A binder for this target faces a mixed surface. An exposed strand offers a tryptophan and its peptide backbone, charged groups of both signs lie nearby, and a helix and the chain's tail add small polar and greasy residues. One small protein has to answer all of these at once. The target is a bacterial zinc-binding protein (the sequence may be a single domain of it), and the binder is a 65-residue helical minibinder.

Target: MNAPQKTDKSFPLVYSCSGCSSAAQTANKVAIVLDREHVAEMSCIAGVGGDVPKLVKVAKSGRPIIGIDGCALACVKNVLRRHGVEPAVWHELSQYEVEKIYGQDYDPENVAKVTAIVKESLSVLDC
Starting binder: NHNNHRYYHKLLQLLIKMKRALKAGKLSVKEARKYYKEAVRLYKKAGSKTLMKAAERLLKAAEAQ

Predicted starting complex, target first:
Amino acid sequence: MNAPQKTDKSFPLVYSCSGCSSAAQTANKVAIVLDREHVAEMSCIAGVGGDVPKLVKVAKSGRPIIGIDGCALACVKNVLRRHGVEPAVWHELSQYEVEKIYGQDYDPENVAKVTAIVKESLSVLDC
Amino acid sequence: NHNNHRYYHKLLQLLIKMKRALKAGKLSVKEARKYYKEAVRLYKKAGSKTLMKAAERLLKAAEAQ
């Protein structure tokens, strides 16, 4: 049973990339943390990438979007761009010294660091 | 492309710094205009309208103090 999510009108959406590298897993964990803390609502990038109508509709809702990509390939950003959607803020984790290592899970210290950066970037939008 | 992503990141970090200074009450109008000029330069390379609008709002907030 899932806890109630925050209201759609009150929270930005967050999308993370879905790869298996340590950087992608960091991006995913950060998105989950933001959702659990009721800072953002995590939505499914795979659904947007697969053109699933309900999930594309959510992405195109006009809500501010946080995009988190584990590497310079920028899969989240590119998936959203296919649908004419631009993140309000976008984070590419190699810019924060988060290493991309295949076969390795996220480091909790990196999750904490990136989460703090993402939260601070949201304050830029609240001007 | 990599250059646009790097300039996007620089623009985002610049605005975080600007907001931090504004919240601390340590952002003069002169400094805010310097931040804004650099934001415009980075925007020409990065292309984020959302971050450029945030830069404009931060400048106006500093000028209203």

Every structure and every outcome here is computed; nothing has been tested at the bench.

In the starting model, the binder's first helix does most of the work. His5 and Tyr8 pack on target Trp90, and Tyr8 also hydrogen-bonds to that residue's backbone. His9 lies on Gln95 and Tyr96, Ile16 on Glu120 and Ser121, and Leu15 on Val124. Lys19 hydrogen-bonds to the backbone of Ser123, and Arg20 pairs with Glu120. Helix 3 adds Thr50 on Ala88, with Arg57 and Leu58 on Cys127. Each step makes two swaps in the baseline, the best design so far, and they are kept only if predicted binding improves.

Introduce leucine 15 to histidine and arginine 20 to glutamate, and what you get is a large predicted decline in binding. His15 still packs on Val124, but the salt bridge from position 20 is gone, and Glu20 now sits close to target Glu120. Repulsion between like charges probably contributes.

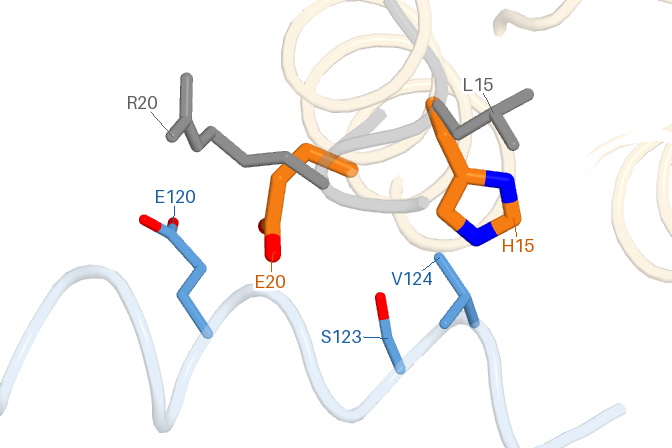
Leucine 15 to histidine and arginine 20 to glutamate near Glu120, Ser123 and Val124 (old side chains gray, new ones orange, target residues blue). Throughout, dashed lines are the polar contacts of just the one model drawn; the discussion ignores those that don't recur across predictions.

It would seem that histidine 5 to leucine, with serine 48 to lysine, leaves predicted affinity for the target far lower. His5 had packed on Trp90, while Ser48, in a loop, only grazed Glu86. The model finds no reliable placement for the new binder, so there are no contacts from which to explain the loss.

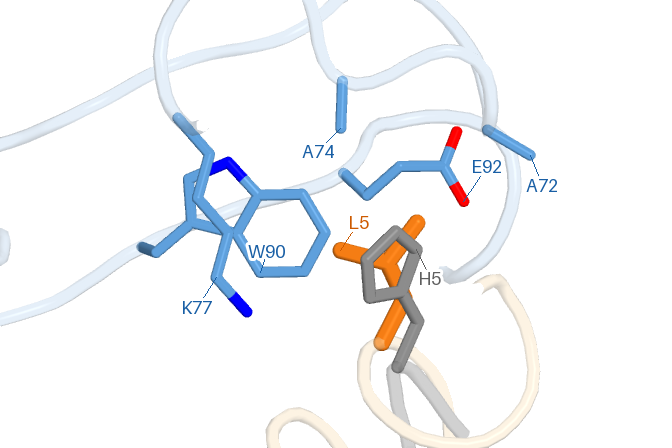
Histidine 5 to leucine, laid onto the earlier design's pose, with Ala72, Ala74, Lys77, Trp90 and Glu92.

After histidine 5 to isoleucine and leucine 51 to tyrosine, the binder is predicted to hold on to the target more loosely than the baseline does. Ile5 touches Ala72, Trp90, Glu92 and Gln95. On helix 3, Tyr51 packs on Val89 and hydrogen-bonds to the backbone of Trp90, but Tyr8 loses its own bond to that backbone. One hydrogen bond seems merely to replace another, which leaves the decline only partly explained.

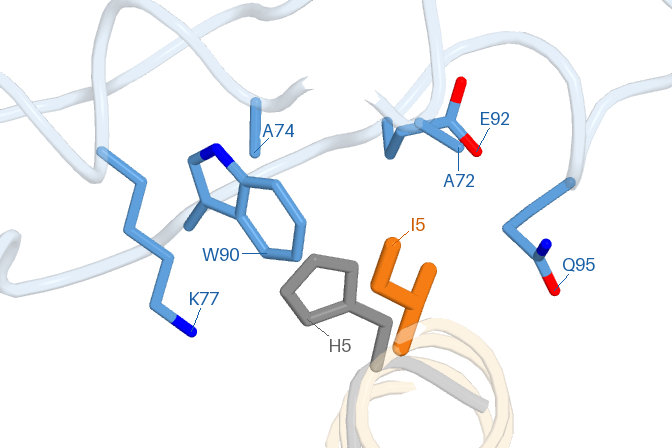
Histidine 5 to isoleucine beside Ala72, Ala74, Lys77, Trp90, Glu92 and Gln95.

Introduce histidine 5 to aspartate and lysine 10 to arginine, and what you get is a predicted improvement in binding. Asp5 keeps the packing on Trp90 and adds a salt bridge with Lys77, a likely source of the gain. His9 shifts from Tyr96 toward Trp90, His91 and Glu92. Residue 10 has no steady contact before or after, so its share is unknown. Both swaps join the baseline.

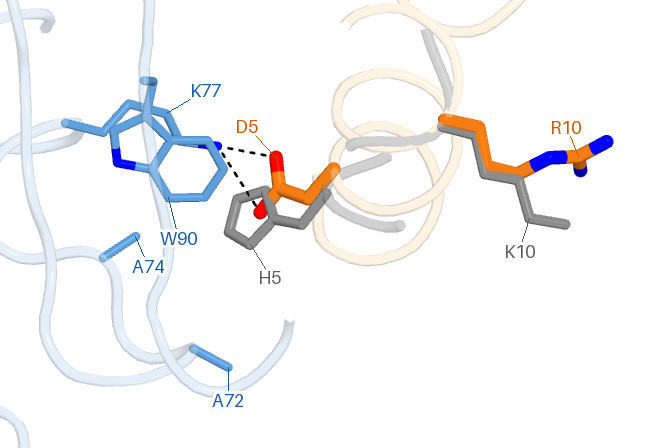
Histidine 5 to aspartate and lysine 10 to arginine, with Ala72, Ala74, Lys77 and Trp90.

It would seem that histidine 9 to tyrosine, with isoleucine 16 to tyrosine, leaves predicted affinity far lower. In the baseline, His9 packs on Trp90, His91, Glu92 and Gln95, and Ile16 on Glu120 and Ser121. With two larger aromatic side chains there, the model no longer places the binder with confidence. Crowding is possible, but no contacts show it.

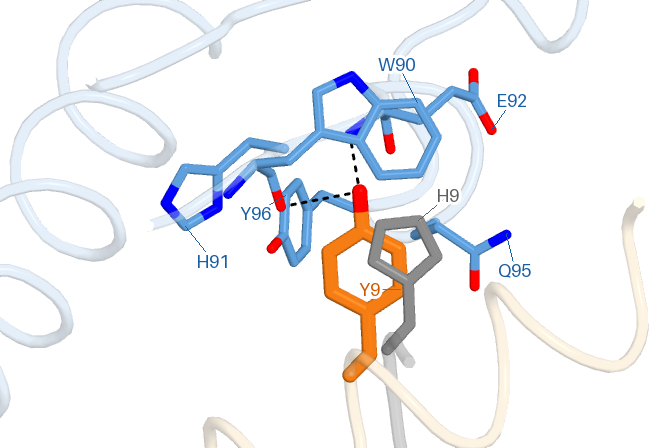
Histidine 9 to tyrosine beside Trp90, His91, Glu92, Gln95 and Tyr96.

After histidine 2 to methionine and tyrosine 8 to aspartate, the binder is predicted to hold on to the target far more loosely than the baseline does. Met2 loses the packing on Ala72, and Asp8 loses both the packing on Trp90 and the hydrogen bond to its backbone. A small charged group probably cannot stand in for an aromatic ring against tryptophan. His9 also slips back to Tyr96.

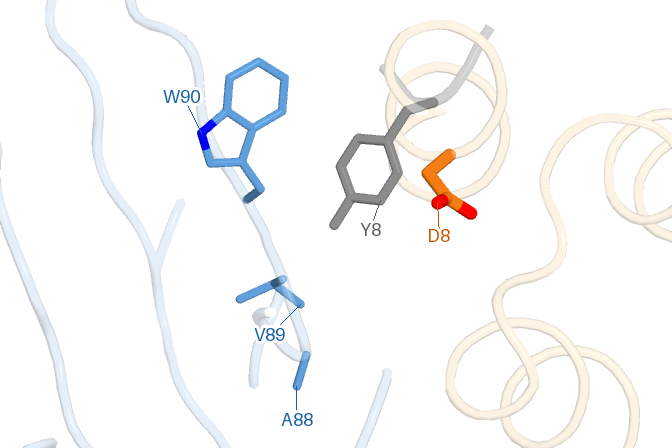
Tyrosine 8 to aspartate near Ala88, Val89 and Trp90.

Introduce histidine 9 to valine and isoleucine 16 to histidine, and what you get is a large predicted decline in binding. Valine is smaller than histidine and cannot hydrogen-bond through its side chain, while His16 puts a polar ring where a greasy side chain had met Glu120 and Ser121. Again no dependable pose emerges, so the contacts cannot say which swap matters more.

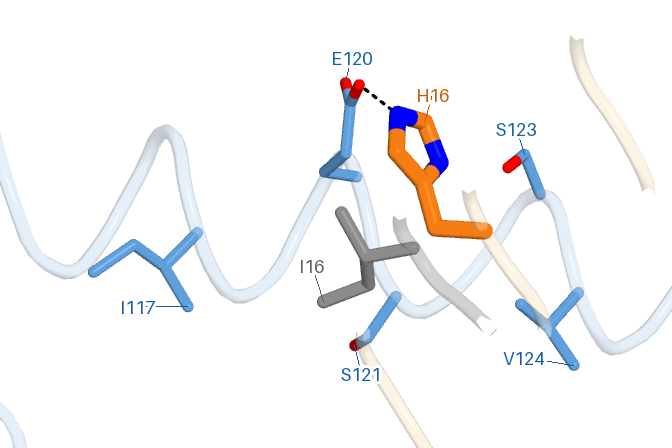
Isoleucine 16 to histidine among Ile117, Glu120, Ser121, Ser123 and Val124.

It would seem that aspartate 5 to glutamate, with arginine 20 to glutamine, leaves predicted affinity far lower. Glu5 keeps both the salt bridge with Lys77 and the packing on Trp90. Gln20, however, only grazes Glu120, where Arg20 had paired with it. The loss of that charge pair is the visible difference, though glutamate's extra length may matter too.

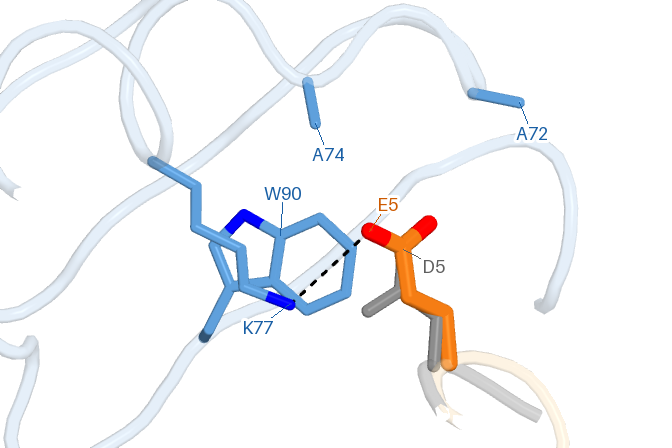
Aspartate 5 to glutamate with Ala72, Ala74, Lys77 and Trp90.

After aspartate 5 to asparagine and arginine 20 to lysine, the binder is predicted to hold on to the target more loosely than the baseline does. Lys20 keeps a salt bridge with Glu120. Asn5 still packs on Trp90 but has only a hydrogen bond to Lys77, and Gln13 loses its hydrogen bond to Tyr96. Trading a charged partner for a neutral one at position 5 may account for part of the drop.

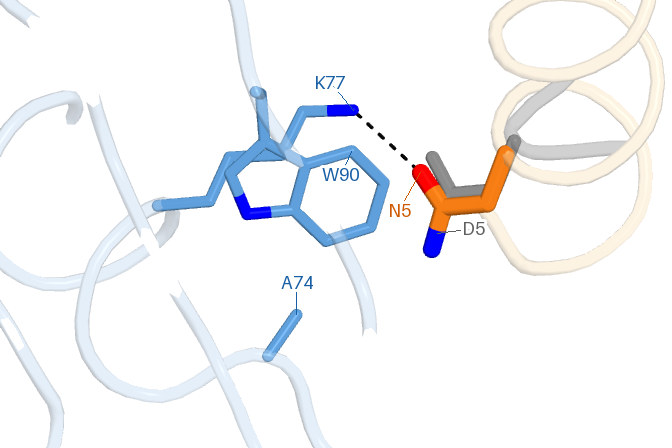
Aspartate 5 to asparagine beside Ala74, Lys77 and Trp90.

Introduce leucine 12 to methionine and isoleucine 16 to glutamate, and what you get is a large predicted decline in binding. Leu12 had only brushed the strand, Tyr96 and Ser121, whereas Ile16 had packed on Glu120 and Ser121. The pose is not reliable, but a negative charge at position 16 would probably be unwelcome so near Glu120.

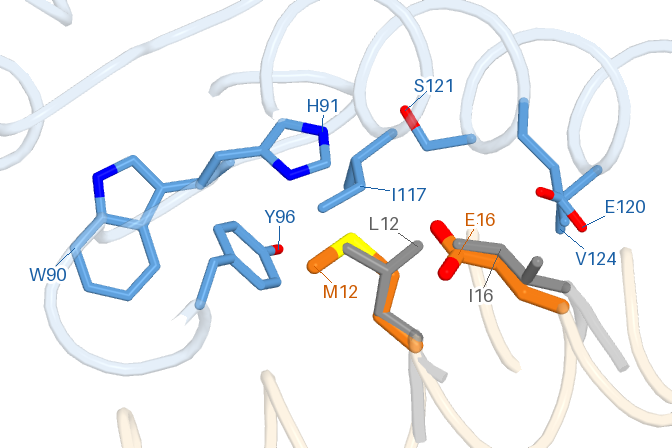
Leucine 12 to methionine and isoleucine 16 to glutamate, with Trp90, His91, Tyr96, Ile117, Glu120, Ser121 and Val124.

It would seem that arginine 20 to aspartate, with leucine 51 to phenylalanine, leaves predicted affinity far lower. Phe51 gains packing on Leu125, and Arg57 gains a hydrogen bond to the backbone of Cys127. Against that, Asp20 gives up the salt bridge and sets a like charge close to Glu120, which probably outweighs the new contacts.

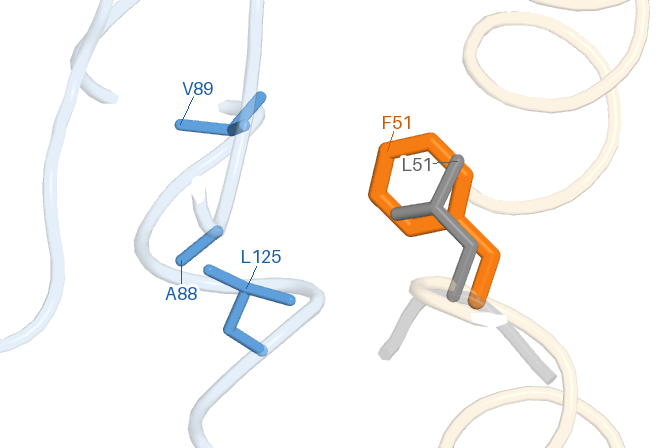
Leucine 51 to phenylalanine near Ala88, Val89 and Leu125.

After histidine 2 to valine and aspartate 5 to phenylalanine, the binder is predicted to hold on to the target far more loosely than the baseline does. Val2 has no steady contact, and Phe5 packs on Tyr96 instead of meeting Lys77 and Trp90. The whole binder sits differently, perhaps because an uncharged ring cannot pair with Lys77.

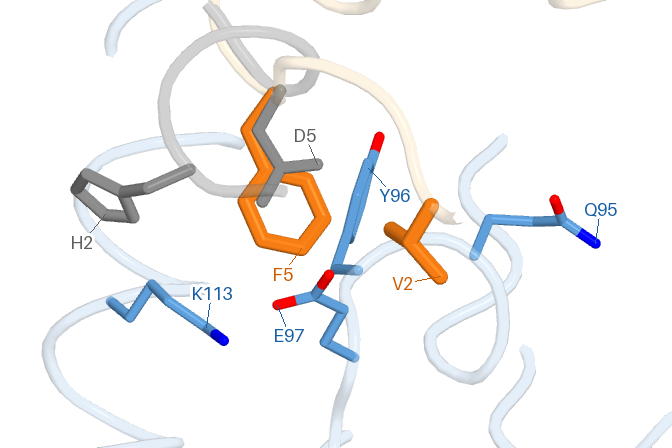
Histidine 2 to valine and aspartate 5 to phenylalanine, the old binder laid onto the new pose, with Gln95, Tyr96, Glu97 and Lys113.

Introduce aspartate 5 to phenylalanine and isoleucine 16 to glutamine, and what you get is a large predicted decline in binding. Phe5 cannot form the salt bridge with Lys77, and Gln16 replaces a greasy side chain with a polar one. No trustworthy pose results, so the two effects cannot be separated.

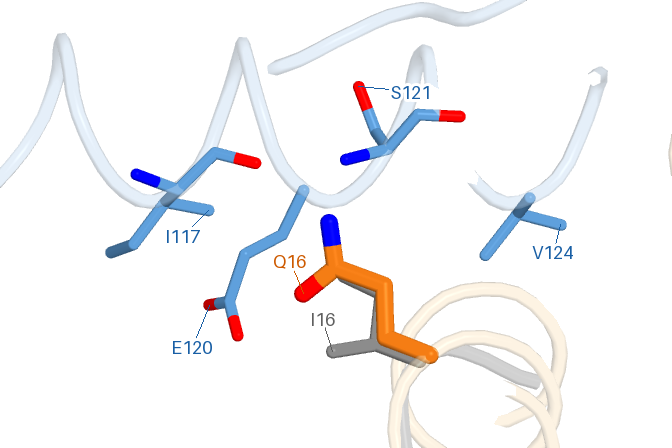
Isoleucine 16 to glutamine, laid onto the earlier design's pose, with Ile117, Glu120, Ser121 and Val124.

It would seem that histidine 2 to phenylalanine, with leucine 12 to glutamine, leaves predicted affinity lower. Phe2 still packs on Ala72, and Gln12 gains a hydrogen bond to the backbone of Trp90, while Gln13 loses its bond to Tyr96. The contacts are roughly balanced and do not clearly explain the result.

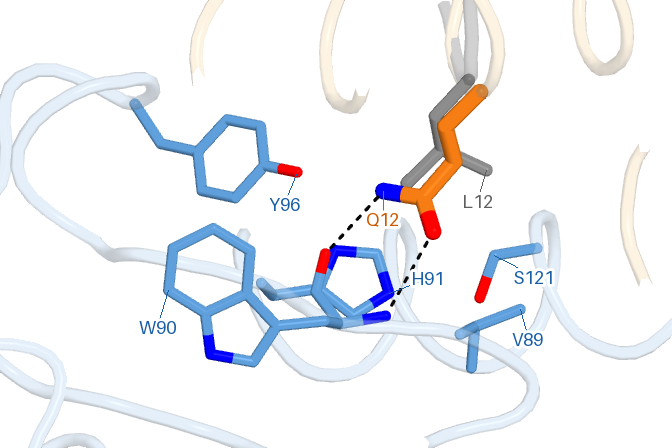
Leucine 12 to glutamine among Val89, Trp90, His91, Tyr96 and Ser121.

After leucine 14 to asparagine and lysine 19 to phenylalanine, the binder is predicted to hold on to the target more tightly than the baseline does. Phe19 gives up lysine's hydrogen bond to the backbone of Ser123 but still packs on Ser123 and Val124, where a greasy ring plausibly suits the valine. His9 now hydrogen-bonds to the backbone of Trp90 and Glu92, and Leu12 packs on Val89. Residue 14 has no steady contact either way, so its part is unclear. Both swaps are carried forward.

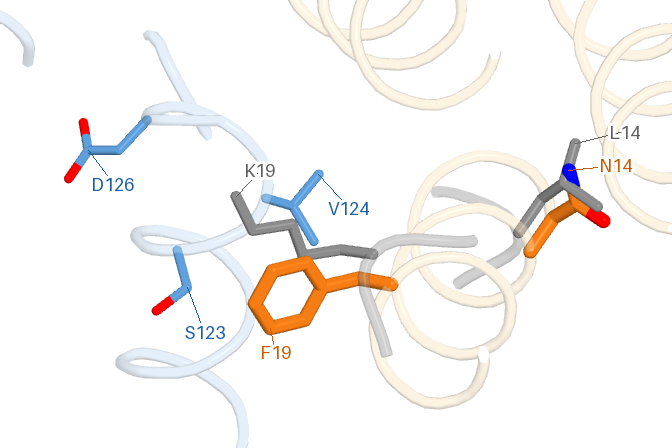
Leucine 14 to asparagine and lysine 19 to phenylalanine, with Ser123, Val124 and Asp126.

Introduce aspartate 5 to tryptophan and leucine 15 to isoleucine, and what you get is a large predicted decline in binding. Trp5 packs on Trp90 but loses the salt bridge with Lys77, Ile15 only grazes Val124, and His9 drops its hydrogen bond to the backbone of Trp90. Stacking more aromatic surface here probably does not repay the lost charge pair.

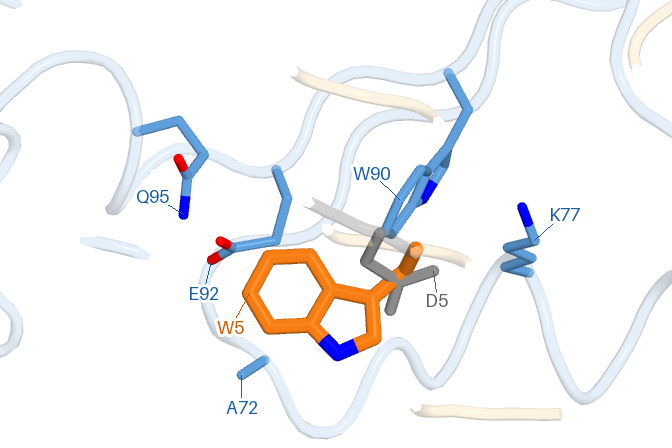
Aspartate 5 to tryptophan beside Ala72, Lys77, Trp90, Glu92 and Gln95.

It would seem that asparagine 4 to serine, with lysine 53 to arginine, leaves predicted affinity far lower. Neither residue has a steady target contact in the baseline, and the model offers no reliable pose afterward. The contacts give no reason for the loss.

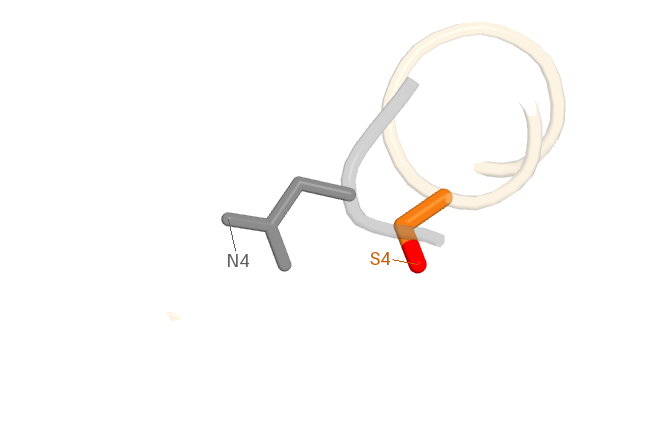
Asparagine 4 to serine, laid onto the earlier design's pose, with no target residue close enough to be drawn.

After glutamine 13 to isoleucine and lysine 53 to arginine, the binder is predicted to hold on to the target far more loosely than the baseline does. Gln13 had only brushed Tyr96, and Lys53 had touched nothing steadily. The pose is again uncertain, and the cause stays open.

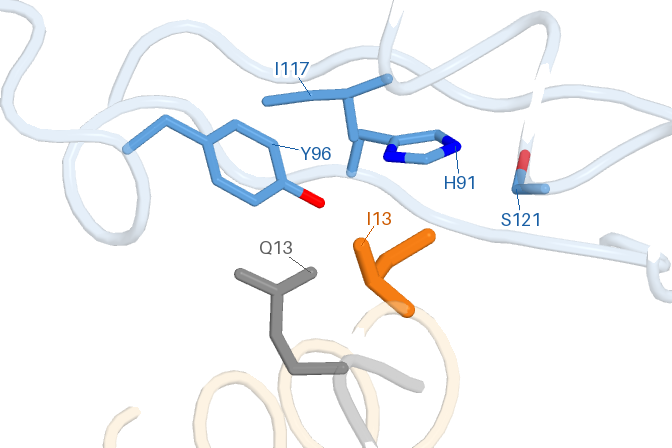
Glutamine 13 to isoleucine, laid onto the earlier design's pose, with His91, Tyr96, Ile117 and Ser121.

The best design overall therefore carries four swaps: histidine 5 to aspartate, lysine 10 to arginine, leucine 14 to asparagine and lysine 19 to phenylalanine. Its predicted binding is far better than the starting design's.

Final binder: NHNNDRYYHRLLQNLIKMFRALKAGKLSVKEARKYYKEAVRLYKKAGSKTLMKAAERLLKAAEAQ

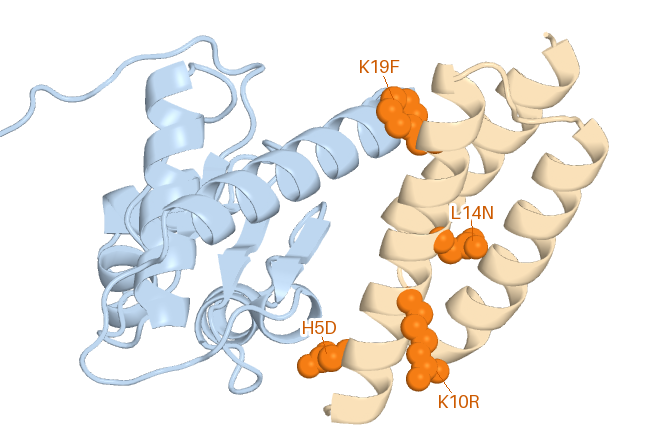
The whole final complex, target pale blue and binder pale orange, with the side chains that differ from the start as orange spheres.

The predictions favor a first helix that matches this surface patch by patch. Position 5 wants a short acid, able to pair with Lys77 while packing on Trp90; the greasy, aromatic, neutral polar and longer acidic replacements all came out worse, though always alongside a second swap. Position 8 appears to want tyrosine, for Trp90 and its backbone, and position 9 histidine, which reaches the strand's backbone in the final model. Position 20 needs a positive charge for Glu120: acids and glutamine fare far worse, and lysine, tested with a change at position 5, gives no gain. Position 16 seems to want isoleucine, since tyrosine, histidine, glutamate and glutamine all cost the model its confident pose. Leucine at 15 and phenylalanine at 19 suit Val124, while helix 3 supports the tail through Thr50, Ala54, Arg57 and Leu58.

What to avoid is clearest for charge: no acid near Glu120, and no loss of the partner for Lys77. Elsewhere more caution is due. Because swaps came in pairs, most single effects remain unproven, and the losses that followed changes at positions 4, 13 and 53 warn that residues with little or no contact may not be free to vary.